User: The target is a HepT-like domain-containing protein from Chloroflexota.

Target sequence: MTPIQIERLAAEIENELEHLERIKTQIEEAGSRFGATAPDGFEIQGVALVLHDFYNAAENIFKRIALELGEGLPQGGEWHAVLLRNMTLRIPTLRPPVIRGETASSLDEFRRFRHRVRHAYGFTLRWSTLRGLLTEFDEAYHALVADVRQFVTFLKTMAKAD

Starting minibinder: SSEVARRLAEVRRELKKAYERFEKHASSKAGQAAIRRDIANLKRKLDAAKSAVRSPAELERYKDERRDLLWKIIVLQFMLMQAEQAS

Co-folded model of the target and the binder:
Amino acid sequence: MTPIQIERLAAEIENELEHLERIKTQIEEAGSRFGATAPDGFEIQGVALVLHDFYNAAENIFKRIALELGEGLPQGGEWHAVLLRNMTLRIPTLRPPVIRGETASSLDEFRRFRHRVRHAYGFTLRWSTLRGLLTEFDEAYHALVADVRQFVTFLKTMAKAD
Amino acid sequence: SSEVARRLAEVRRELKKAYERFEKHASSKAGQAAIRRDIANLKRKLDAAKSAVRSPAELERYKDERRDLLWKIIVLQFMLMQAEQAS
């Protein structure tokens, strides 16, 4: 990759981090709104959408990294799980890990939730499930952002080394 | 063969050894310190290899090899930093 291509990838990741911050605000609003009073069935769908969008944004970052560095996307029916796991691996001579194993473990709950929302016929959203994800969100978000920012520093160091 | 090619080949061999040391010893403070020294030495030798360049063709080869080797050195540097944060 040229320095310009590396800087473009870094800027794209930073744009996704800004998107993630907007999603964080939406999730915090849901937590505040429904802290004392459980959401109704329509409101539950809105909370589920925001939680789904959180993992979507995280995965978009991972997809951009995998594609731009020439790793490609995993193949097969479980490629979302494989992509998440791949981001914890160091790939000698290509890149350090993008996220820590602990970060991937925190995100995996959100990945599985999104998968069920997308694919499970007759899947019923339960507030207890969504509240559990809302409780775990802050740790997952901050771990993801911290790890991804460190990876952006790696990219910027590479761009300046030439 | 040219002197610049010989020096770049030496840097590449030493970089491979530094990666092997990382795989075996990055969890210990002594291993981390040794790998940090490897990285500093590799950067120094890579930069010094430029002084052996004697032609425009050799300069372009040096620039290409330097770019590749420096990418790999910086990957090792960041893996070391992550290992240091974990310990």

Advisor: All structures and outcomes here come from a predictive model, not from measurement, and real binding may differ.

User: The first round is K72Q, in the binder's third helix, where K72 rests against target T93. What happens?

Advisor: The mutation is computed to be favorable and enters the working design. Q72 touches the same threonine, so the gain may come from removing a positive charge or shortening a flexible side chain.

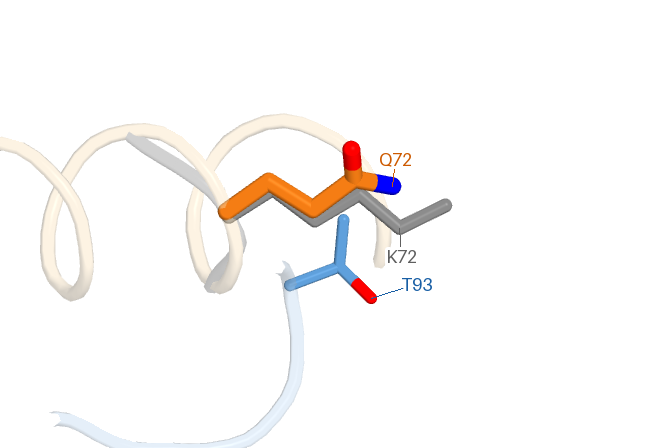
Binder K72Q beside target T93, with the old side chain gray, the new one orange and the target blue. Only one of the repeated predictions is pictured each time, with dashes for its possible hydrogen bonds; the discussion ignores those that don't recur across predictions.

User: What about Q72E, replacing the glutamine that now meets target T93?

Advisor: It is computed to be neutral, so Q72 stays. Glutamate keeps the contact, which suggests that losing lysine matters more than gaining a negative charge.

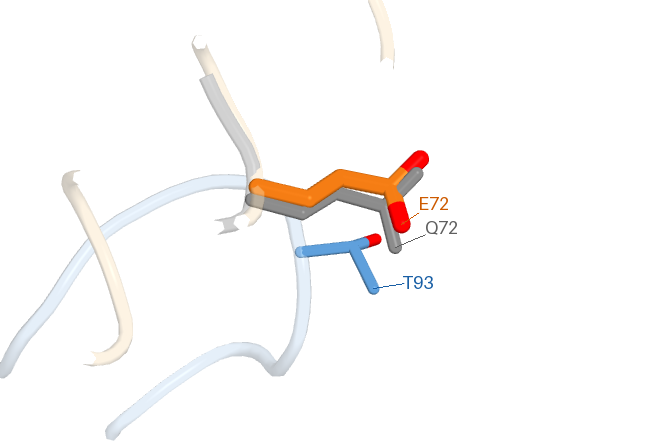
Binder Q72E beside target T93.

User: Next is R67E+L70W, also in helix 3. R67 grazes target D162, and L70 lies against target A161.

Advisor: This pair is computed to be strongly unfavorable and is dropped. The binder can no longer be placed reliably on the target. Glutamate might repel D162, or tryptophan might be too bulky beside A161, but the effects cannot be separated.

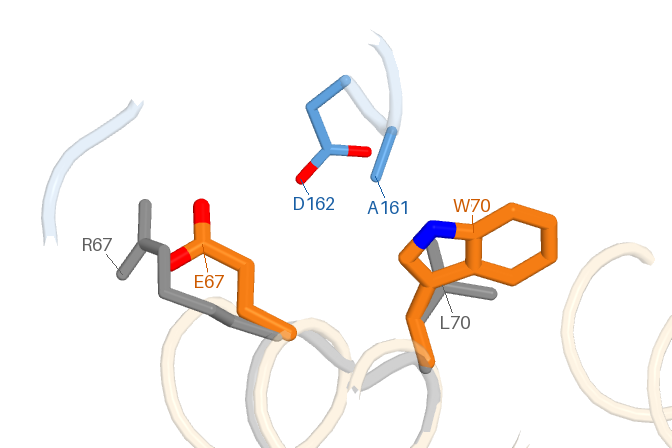
Binder R67E+L70W with target A161 and D162.

User: How does M79Q fare? This helix 3 methionine sits against target R90 and P96.

Advisor: The change is computed to be favorable, and the working design takes it. Q79 keeps both contacts and adds hydrogen bonds to target R90 and the R95 backbone. Binder Y19 also gains a hydrogen bond to the target's T93 backbone, and binder Q82 settles against target P97. An amide probably suits this loop because it pairs with polar groups that methionine only covers.

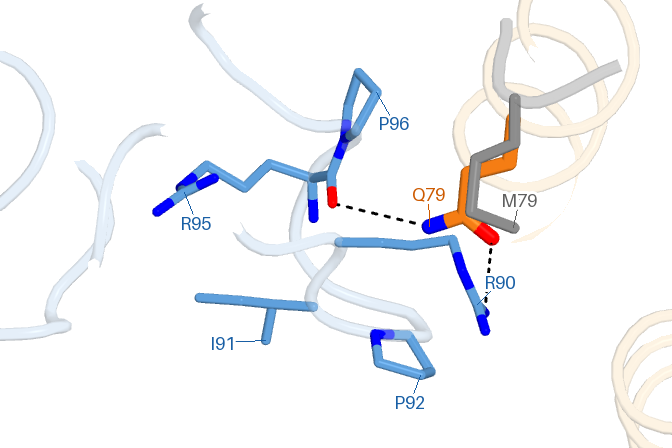
Binder M79Q with target R90, I91, P92, R95 and P96.

User: And Q79I, replacing the glutamine bonded to target R90 and R95?

Advisor: Isoleucine is computed to be unfavorable, so Q79 remains. I79 touches target R90 and P96 but cannot make the hydrogen bonds, and binder Y19 loses its hold on target P92 and T93. With both hydrophobic residues trailing glutamine, polar bonding seems to be what counts here.

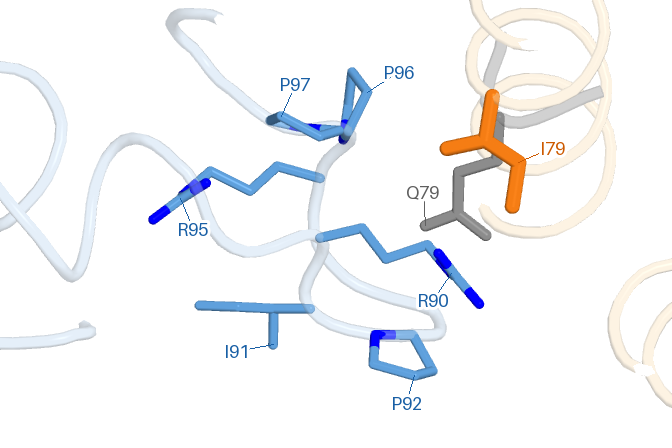
Binder Q79I with target R90, R95, P96 and their neighbors.

User: What does L70K+Q85H do? L70 contacts target A161, while Q85, near the binder's end, only brushes target Q150.

Advisor: Together they are computed to be unfavorable, and neither is kept. K70 still meets A161 and H85 still hardly reaches Q150, so the contacts do not explain the result.

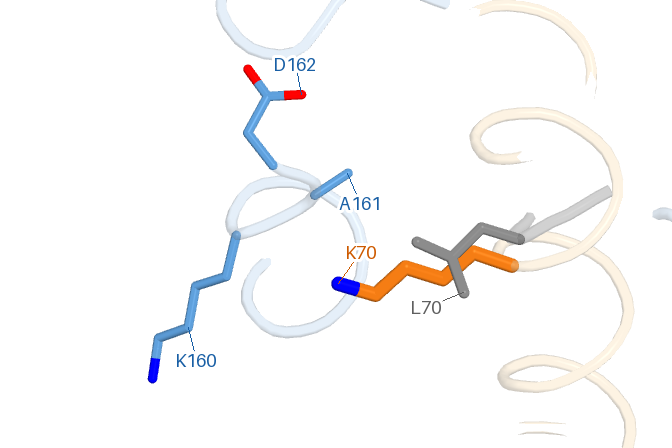
Binder L70K with target K160, A161 and D162.

User: Now I74L. In helix 3, I74 nestles against target F154, T157 and M158.

Advisor: That swap is computed to be unfavorable, leaving I74 in place. Leucine keeps M158 and reaches target A161, but gives up F154 and T157. Binder F78 also loses target T157, and binder Q82 stops leaning on target P97. Isoleucine, branched closer to the backbone, probably fits this target helix better despite being the same size.

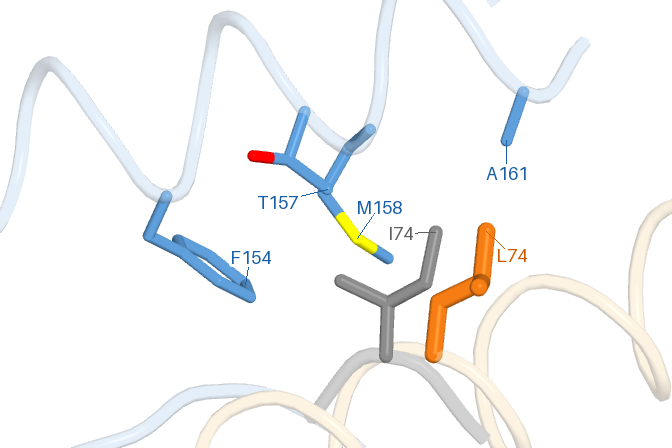
Binder I74L with target F154, T157, M158 and A161.

User: What about Q85E alone, at the glutamine that skims target Q150?

Advisor: It is computed to be unfavorable and is set aside. E85 makes the same marginal contact, which offers no explanation, though the added negative charge could play a part.

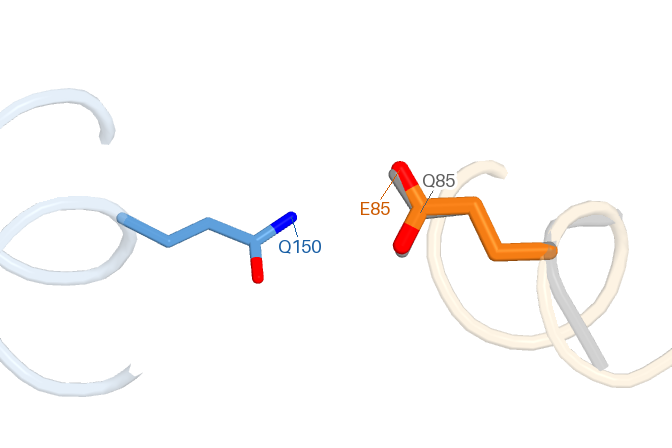
Binder Q85E beside target Q150.

User: The next round is W71Y, in helix 3. W71 touches target M1, I6, L69 and M158, and hydrogen bonds to the target backbone at T93 and L94.

Advisor: The effect is computed to be neutral, and the working design keeps W71. Tyrosine contacts target I6, M158 and A161 without those backbone bonds, suggesting that tryptophan's particular interactions are replaceable.

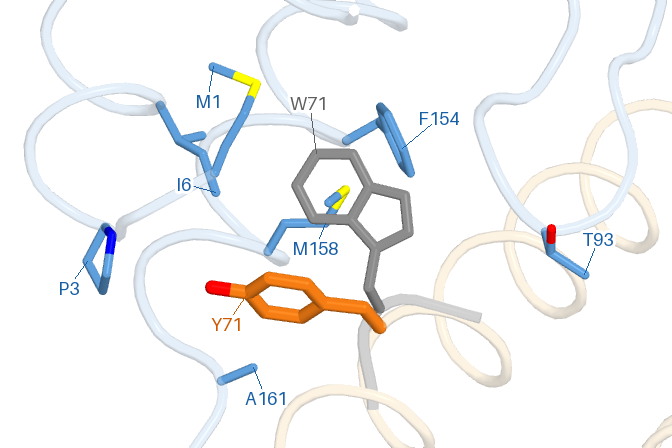
Binder W71Y with target residues including M1, I6, T93, M158 and A161.

User: And W71R, replacing that tryptophan with the same set of contacts?

Advisor: Arginine is computed to be favorable and is carried forward. R71 stays against target M158 and hydrogen bonds to the backbone of target M1. Elsewhere, binder R66 bonds to the target's D162 backbone, and binder V75 reaches M158. Arginine's long stem may cover the methionine while its polar tip finds a backbone partner.

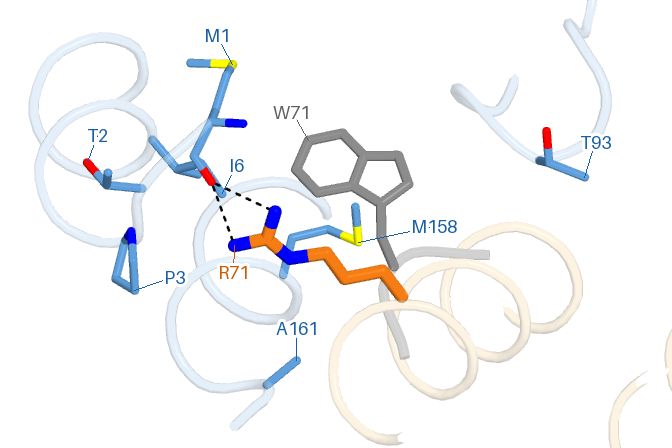
Binder W71R with target residues including M1, I6, T93 and M158.

User: What happens with R13A? R13, in helix 1, has no consistent contact with the target.

Advisor: This one is computed to be neutral and is not adopted. Alanine makes no lasting contact either, as expected away from the interface.

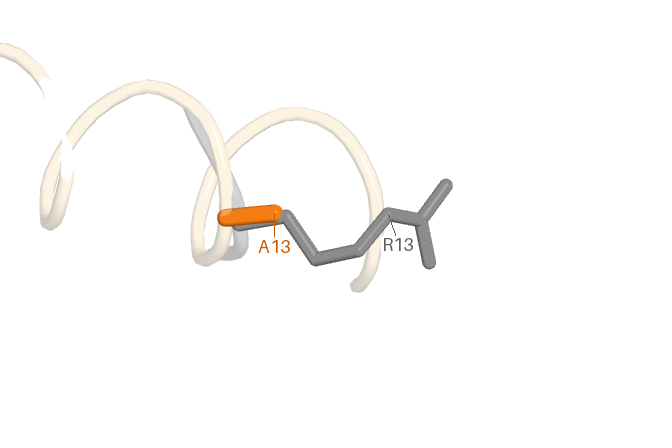
Binder R13A, with no target residue near enough to show.

User: How about R71K, where R71 touches target M158 and bonds to the target's M1 backbone?

Advisor: Lysine is computed to be unfavorable, so R71 stays. K71 retains M158 but loses the M1 bond. Binder R66 loses its bond to target D162, although binder R67 now touches that residue. Positive charge alone seems insufficient, and arginine's reach and broader hydrogen-bonding tip probably matter.

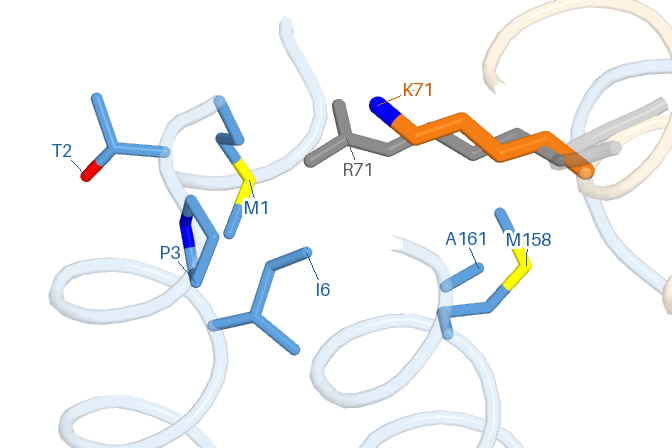
Binder R71K with target residues including M1, M158 and A161.

User: Consider Y19F+L70R. Y19, in helix 1, lies on target P92 and T93 and bonds to the T93 backbone. L70 touches target A161.

Advisor: The combination is computed to be neutral, and the working design is unchanged. F19 keeps both neighbors but, lacking a hydroxyl, loses the bond, while R70 still meets A161. Binder R66 and Q79 lose their backbone bonds to target D162 and R95, and binder V75 leaves target M158. The mutations could each matter little or could offset one another.

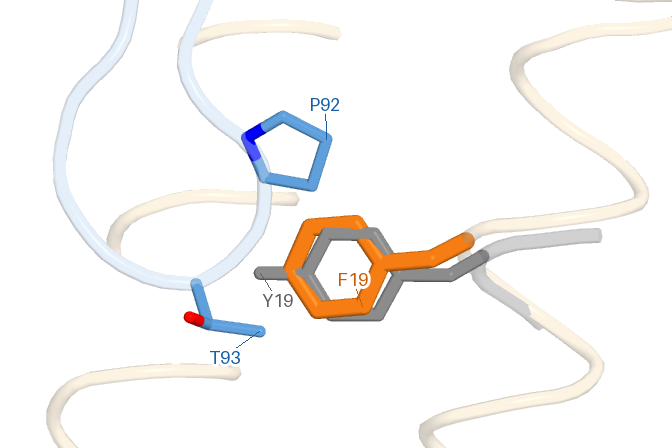
Binder Y19F with target P92 and T93.

User: And V4L+L70R? V4, in helix 1, makes no regular target contact, and L70 again sits against target A161.

Advisor: This pairing is computed to be favorable, and both mutations are kept. L4 stays off the interface and R70 touches A161, while hydrogen bonds from binder R66 to the target's D162 backbone and from binder Q85 to target Q150 disappear. These contacts do not account for the gain. Arginine may suit the target's acidic end, and leucine may steady the binder's helix, but neither mutation is tested alone.

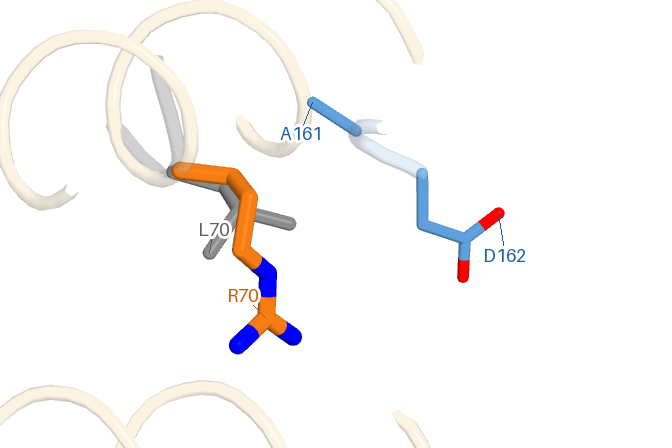
Binder L70R with target A161 and D162.

User: What does F78M do? F78, in helix 3, contacts target P96, T153, F154 and T157.

Advisor: It is computed to be strongly unfavorable, so F78 is retained. No dependable bound arrangement emerges from which to read new contacts. The rigid ring probably bridges the target's loop and helix in a way that flexible methionine cannot.

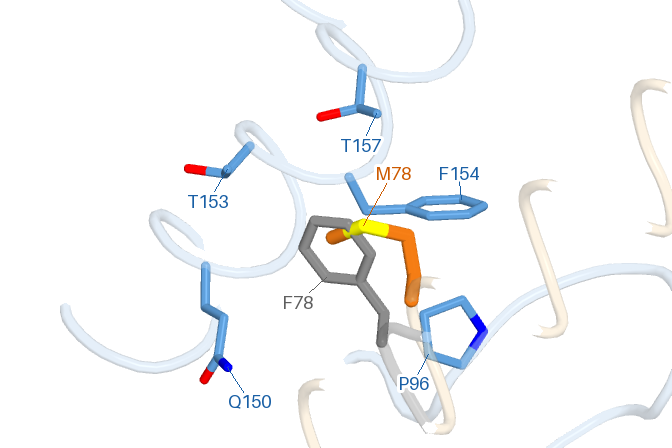
Binder F78M with target P96, Q150, T153, F154 and T157.

User: Which design comes out best overall?

Advisor: The one carrying V4L+L70R+W71R+K72Q+M79Q, which is computed to be far more favorable than the start.

Its sequence: SSELARRLAEVRRELKKAYERFEKHASSKAGQAAIRRDIANLKRKLDAAKSAVRSPAELERYKDERRDLRRQIIVLQFQLMQAEQAS

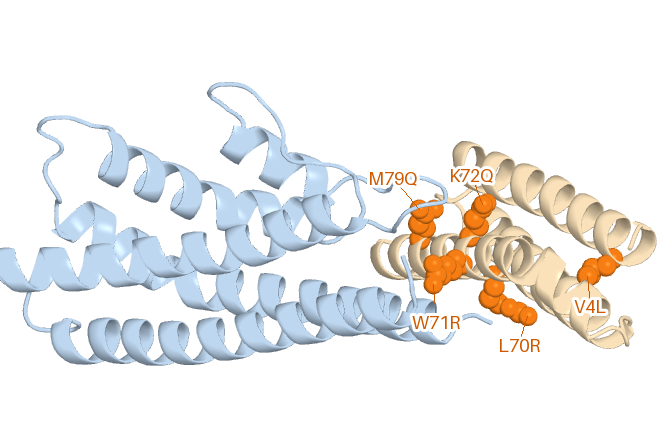
The final complex, with the target pale blue, the binder pale orange and the mutated side chains as orange spheres.

User: What does this target want from a binder?

Advisor: The predictions favor a hydrophobic center on helix 3, with binder I74, V75 and F78 covering the target's T153 to M158 helical stretch and T93 to P96 loop. Shape appears important, with isoleucine preferred at 74 and the aromatic ring at 78.

Around that center, they favor polar side chains that reach the target backbone: glutamine at binder position 79 for target R95, with a further bond to R90, and arginine at 71 for target M1. Binder position 72 accepts glutamine or glutamate. In the modelled complex, binder Y19, F22 and Q82 also hold the target loop, binder E23 forms a salt bridge with target R90, and binder K50 and R66 pair with target D162.

In the binder, the predictions argue against methionine at 78, leucine at 74, hydrophobic residues at 79, lysine at 71 or 72, and glutamate at 85. They disfavor R67E+L70W and L70K+Q85H and favor V4L+L70R, in each case only as a pair.